Researcher: The starting design is a 63-residue minibinder against a periplasmic protein from Salinisphaera. How does it sit?

Target: MLATLIAAGCSESPQEKYNDATSNLNDAKKARKQAQEKVADAREKVQDAQKNLKQAQNKLQQARQKVISATQAVNQTVSDEVLFRTLQKKLLDNDEFSKSAISVGVNQRVVTLTGTVPDQDTRKKAVQAVRSQPGVESVNDQLQVSNGKNDASQSGGGDTGQHDNTGQSGAGNS

Starting design: DDSEWPYIQVLYNKDSGKYKLIFAIYRIDDDGNFEIVEYIDERDLDTAEEVRKAMKELYDKYL

Modeller: All structures and binding outcomes here are computed, not measured. The binder's first strand runs along the target's strand around Ser103. Its helix lays Arg52, Met55, Lys56 and Tyr59 against target Leu92, and its last residue, Leu63, meets target Phe84 and Arg85.

Researcher: How does serine 16 to threonine, in a binder loop, affect the favourability of binding?

Modeller: Predicted binding is about the same. Neither residue makes steady contact with the target, so the extra methyl group has little to act on. The starting design remains the template, the best so far, on which each edit is made.

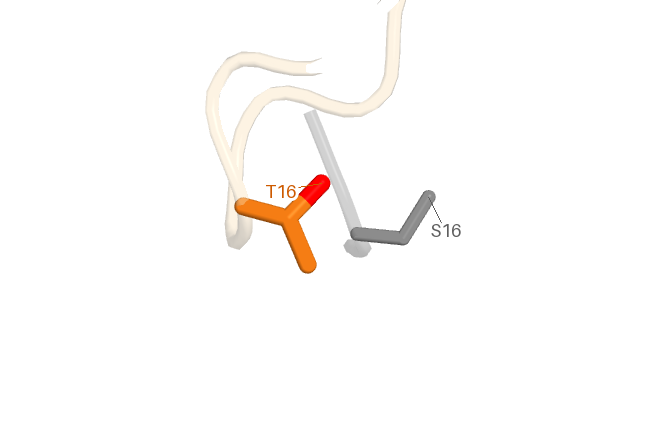
Serine 16 to threonine, with no target residue near enough to draw; close-ups show old side chains in gray, new ones in orange and target residues in blue. Dashes in these pictures mark polar contacts in a single prediction; the text follows the consensus of the predictions, so the two can differ.

Researcher: Is binding preserved, improved or reduced by isoleucine 8 to leucine, in the first strand?

Modeller: Preserved, in the prediction. Both residues make a backbone hydrogen bond to target Ser103. Leucine also rests against target Gln88, without evident benefit, and the template stays.

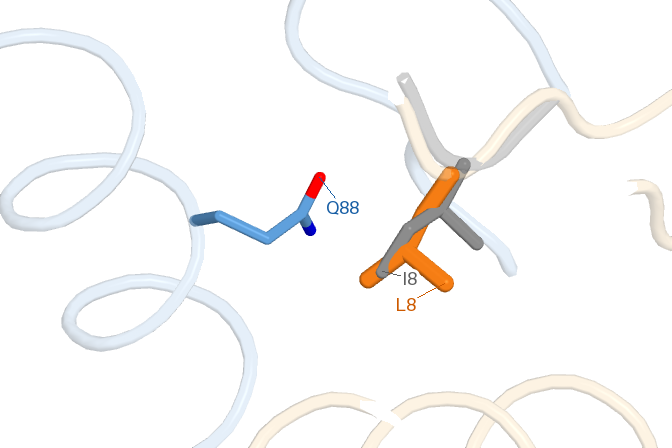
Isoleucine 8 to leucine beside target Gln88, with the old binder overlaid on the new pose.

Researcher: Does lysine 56 to arginine, in the helix, compromise binding?

Modeller: No, it is predicted to match the template. Arginine keeps lysine's contact with target Leu92, and adds a hydrogen bond to its backbone and a salt bridge to target Asp93. Such polar bonds may barely repay the cost of shedding water. Lysine stays.

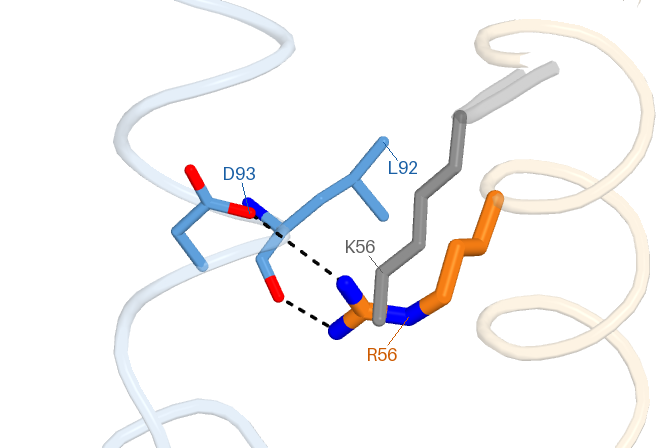
Lysine 56 to arginine beside target Leu92 and Asp93.

Researcher: What consequence does phenylalanine 34 to histidine have, in the third strand?

Modeller: Essentially none for computed binding. The ring trades target Ser174 for Ser169 as the pose shifts. Both lie in the target's glycine-rich tail, which probably offers little firm grip. The edit is not kept.

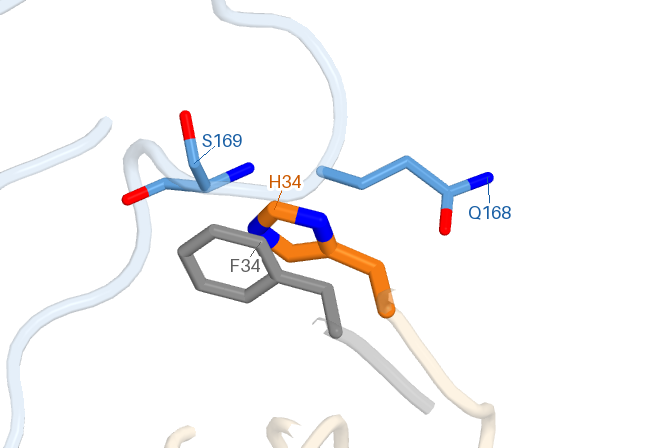
Phenylalanine 34 to histidine near target Gln168 and Ser169, with the old binder overlaid on the new pose.

Researcher: What does tryptophan 5 to isoleucine, early in the first strand, do to affinity?

Modeller: It raises predicted affinity, and this design becomes the template. Tryptophan has no steady target contact, while isoleucine just grazes target Asp80 and Glu81. That hardly explains the gain, though a smaller, strand-favouring side chain may help the binder settle into its shifted pose.

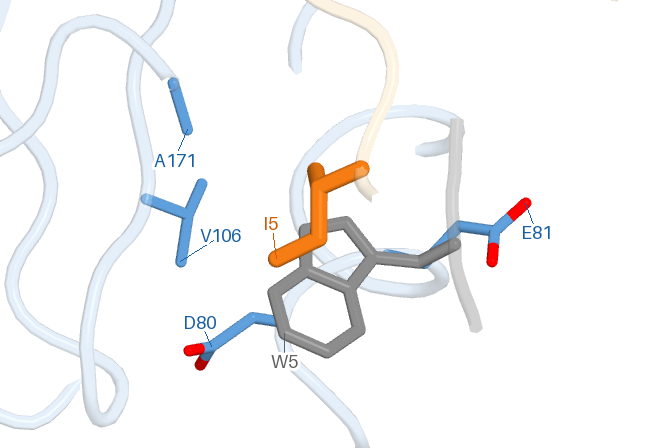
Tryptophan 5 to isoleucine with target Asp80, Glu81, Val106 and Ala171.

Researcher: On this template, how does isoleucine 8 to leucine affect the favourability of binding?

Modeller: The prediction is again about level. Leucine retains the backbone bond to target Ser103 and adds the Gln88 contact, which still brings no clear return. Isoleucine stays.

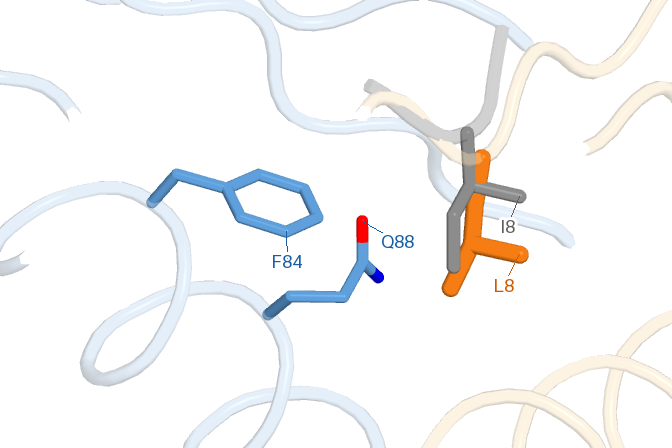
Isoleucine 8 to leucine near target Phe84 and Gln88.

Researcher: Does leucine 63 to phenylalanine, at the binder's end, preserve, improve or reduce binding?

Modeller: It reduces predicted binding and is dropped. The ring keeps leucine's contact with target Phe84 and backbone bond to Arg85, and packs against Arg85 too. But the pose moves, with binder Pro6 leaving target Glu81 and Phe84, and binder Tyr7 losing its bond to target Ser103. The ring may be too bulky for this spot.

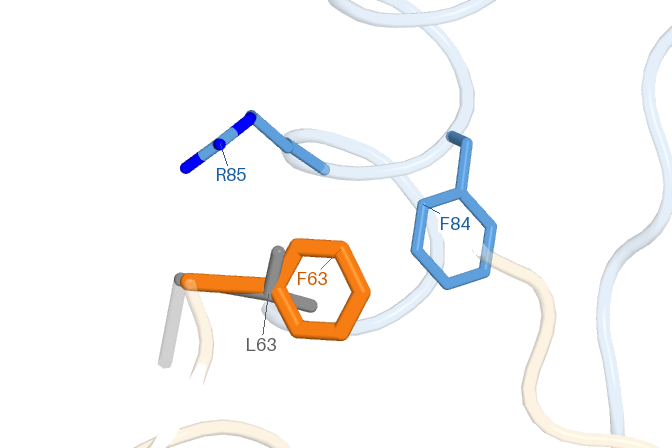
Leucine 63 to phenylalanine beside target Phe84 and Arg85.

Researcher: Does proline 6 to alanine, in the first strand, compromise binding?

Modeller: Yes, the prediction is worse, so proline stays. Proline lies against target Glu81 and Phe84, whereas alanine only brushes Phe84, and binder Tyr7 swaps its bond to target Ser103 for one to the Val106 backbone. Losing proline's rigidity may matter as much as losing its packing.

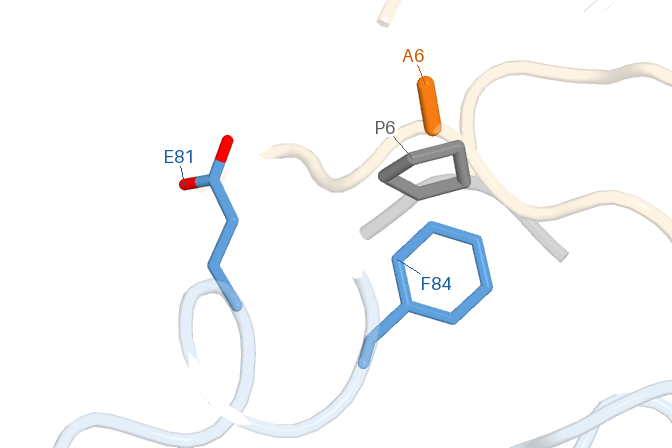
Proline 6 to alanine beside target Glu81 and Phe84.

Researcher: What follows from tyrosine 59 to leucine, in the helix?

Modeller: Predicted binding becomes much weaker. Tyrosine spans target Arg85, Gln88, Lys89 and Leu92 and hydrogen-bonds to the Arg85 backbone. Leucine reaches only Gln88 and Lys89, and its side chain cannot hydrogen-bond. This stretch of target helix seems to need a broad ring with a polar tip, so tyrosine stays.

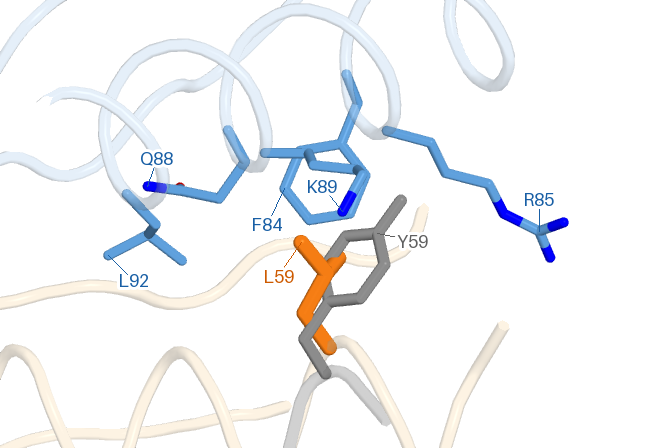
Tyrosine 59 to leucine with target Phe84, Arg85, Gln88, Lys89 and Leu92.

Researcher: What does leucine 11 to glutamate, in the first strand, do to affinity?

Modeller: It raises computed affinity, giving a new template. Neither residue holds a steady target contact here, so the effect looks indirect. As the pose shifts, binder Ile5 settles on target Asp80, and binder Tyr7 meets target Phe84 and bonds to the Val106 backbone instead of Ser103. Binder Pro6 leaves target Glu81 and Phe84. Alanine 6 gives a similar rearrangement with the opposite outcome, so these contacts alone don't explain the gain.

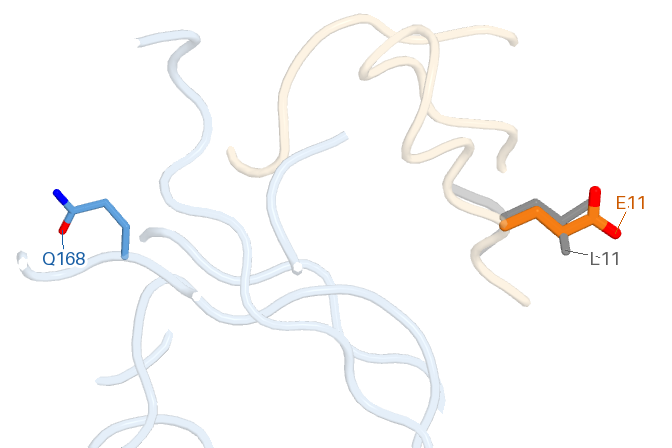
Leucine 11 to glutamate near target Gln168.

Researcher: With Glu11 in place, how does leucine 63 to phenylalanine affect the favourability of binding?

Modeller: It goes down in the prediction again. The ring adds contact with target Arg85 as before, but binder Ile5 comes off target Asp80 and binder Phe34 off target Gly105. Extra bulk here seems to unsettle the rest of the interface, and leucine stays.

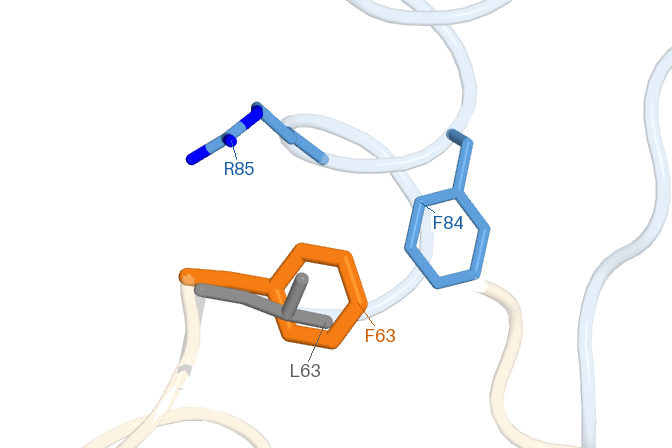
Leucine 63 to phenylalanine beside target Phe84 and Arg85, with the old binder overlaid on the new pose.

Researcher: Is binding preserved, improved or reduced by isoleucine 8 to leucine on this template?

Modeller: Reduced, by the prediction, so it is not kept. Isoleucine now only skims target Phe84, Gln88, Ser103 and Val104. Leucine rests on Gln88 and makes the backbone bond to Ser103, but binder Tyr7 loses target Phe84 and Val106, and binder Phe34 loses target Gly105. The swap may be harmless on earlier templates because they lack that arrangement.

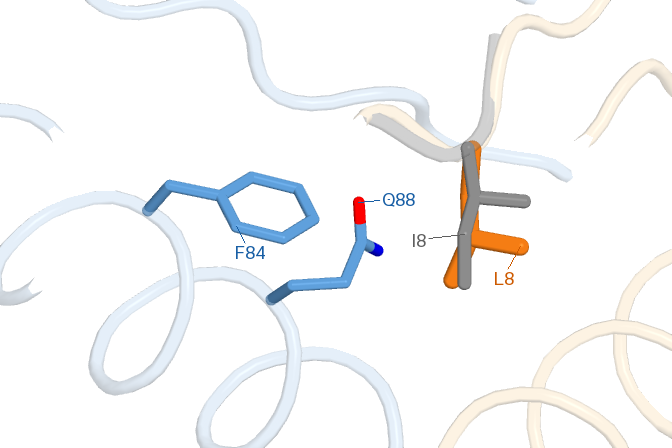
Isoleucine 8 to leucine with target Phe84 and Gln88.

Researcher: Does phenylalanine 34 to asparagine compromise binding?

Modeller: Yes, predicted binding falls, and the template stands. Phenylalanine now lies on target Gly105, where the absence of a side chain lets a flat ring approach the strand. Asparagine merely grazes Gly172 and Asn173 in the target's tail, and binder Tyr7 and Val10 lose their bonds to the target strand. The ring seems to matter here, whereas histidine is tested only in a pose facing the tail.

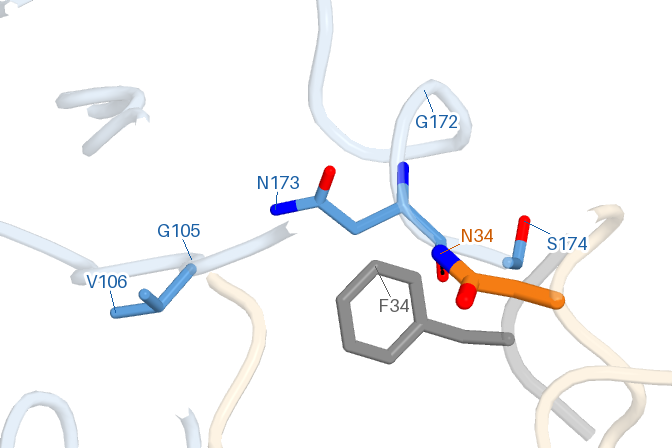
Phenylalanine 34 to asparagine with target Gly105, Val106, Gly172, Asn173 and Ser174.

Researcher: What consequence does tyrosine 12 to histidine have, further along the first strand?

Modeller: Modelled binding becomes weaker, so tyrosine stays. It touches target Thr116 and Ser146 and hydrogen-bonds to the latter. The shorter histidine keeps only Thr116, and binder Tyr7 and Val10 again lose their strand bonds. Tyrosine's reach probably helps hold this end in place.

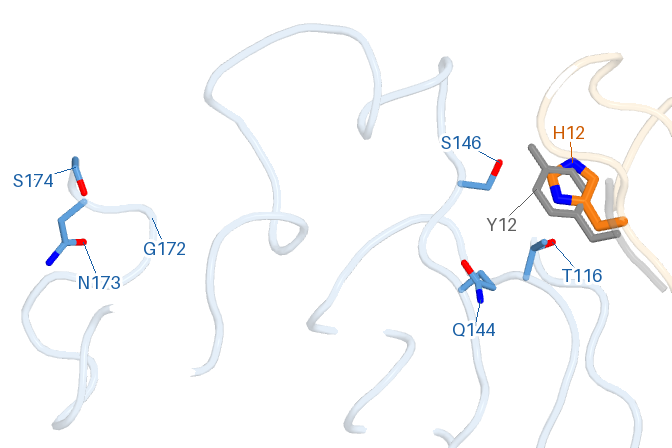
Tyrosine 12 to histidine near target Thr116, Gln144 and Ser146.

Researcher: What does arginine 52 to serine, in the helix, do to affinity?

Modeller: It sharply reduces predicted affinity and is dropped. Arginine hydrogen-bonds to the backbone of target Leu91, Leu92, Asn94 and Phe97, and packs against Leu92, Phe97 and Ser98. Its positive head suits the carbonyl oxygens exposed where a helix turns into a loop. Serine is too short to reach them and retains only Ser98.

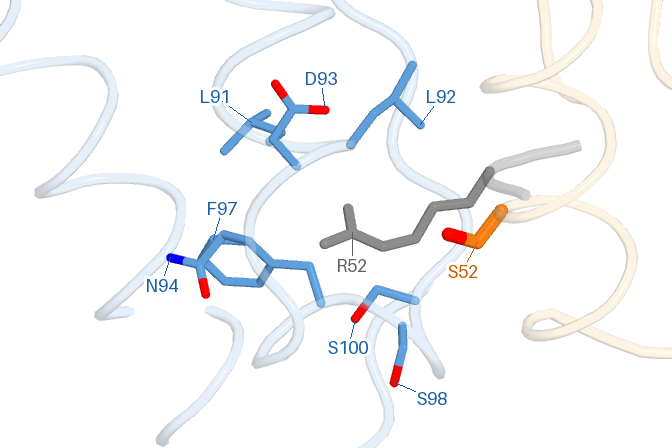
Arginine 52 to serine with target Leu91, Leu92, Asn94, Phe97 and Ser98.

Researcher: How does glutamine 9 to methionine, in the first strand, affect the favourability of binding?

Modeller: It goes up in the prediction, and this becomes the template. Glutamine barely reaches target Ser103, while methionine lightly touches Ser103, Val104 and Thr114. The pose holds, and binder Ile5 gains target Phe84. A flexible, nonpolar chain may suit this strand surface better than an amide, though the contacts are faint.

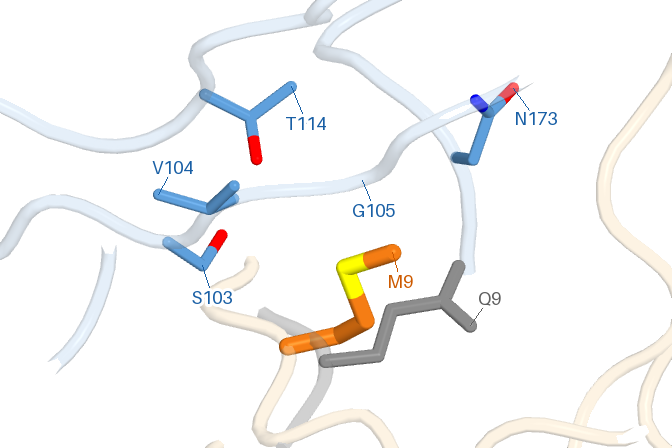
Glutamine 9 to methionine near target Ser103, Val104, Gly105 and Thr114.

Researcher: Does leucine 63 to valine preserve, improve or reduce binding?

Modeller: It greatly reduces predicted binding, so leucine stays. Both residues touch target Phe84 and Arg85 and make the backbone bond to Arg85, so the local contacts don't explain the size of the loss. Elsewhere, binder Tyr7 loses target Phe84 and Val106, and binder Val10 loses target Ala101. With phenylalanine also worse, leucine's particular length and shape seem to count.

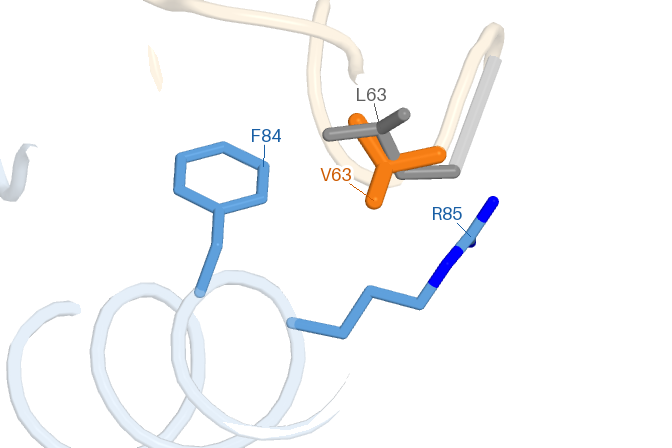
Leucine 63 to valine beside target Phe84 and Arg85.

Researcher: Which design is best overall?

Modeller: The one combining tryptophan 5 to isoleucine, leucine 11 to glutamate and glutamine 9 to methionine. It is predicted to bind far better than the start, with a confidently modelled interface.

Final design: DDSEIPYIMVEYNKDSGKYKLIFAIYRIDDDGNFEIVEYIDERDLDTAEEVRKAMKELYDKYL

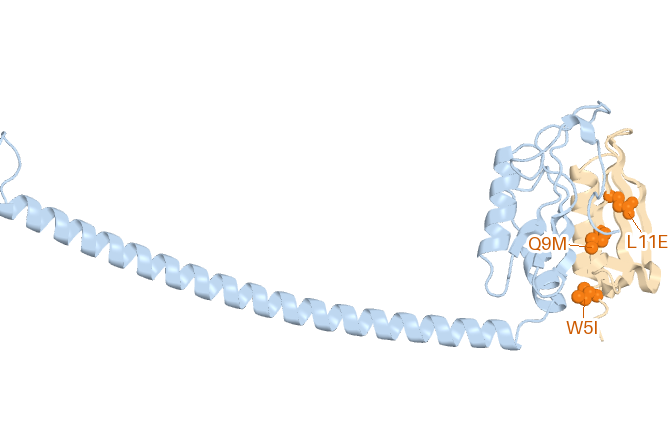
The final complex, with the target in pale blue, the binder in pale orange and side chains that differ from the start as orange spheres.

Researcher: What does this target want from a binder?

Modeller: The predictions favour a helix carrying Arg52 to bond with the target backbone beyond its helix, and Tyr59 to span target Arg85 to Leu92. They also favour Leu63 against target Phe84 and Arg85. Shortening any of these is very costly, and enlarging Leu63 hurts too.

Along the target's strands, the favoured pose has binder Tyr7 bonded to target Val106, Val10 to target Ser103, Phe34 lying on target Gly105, and Tyr12 reaching target Thr116. Rigid Pro6 and branched Ile8 are best retained. The predicted gains come at the edges, from a compact hydrophobic residue at binder position 5, a flexible nonpolar one at 9 and an acidic one at 11.

Avoid small polar replacements for Arg52 or Phe34, and avoid judging an edit by its own contacts alone. An added salt bridge to target Asp93 brings no predicted gain, and extra local packing can come with losses elsewhere.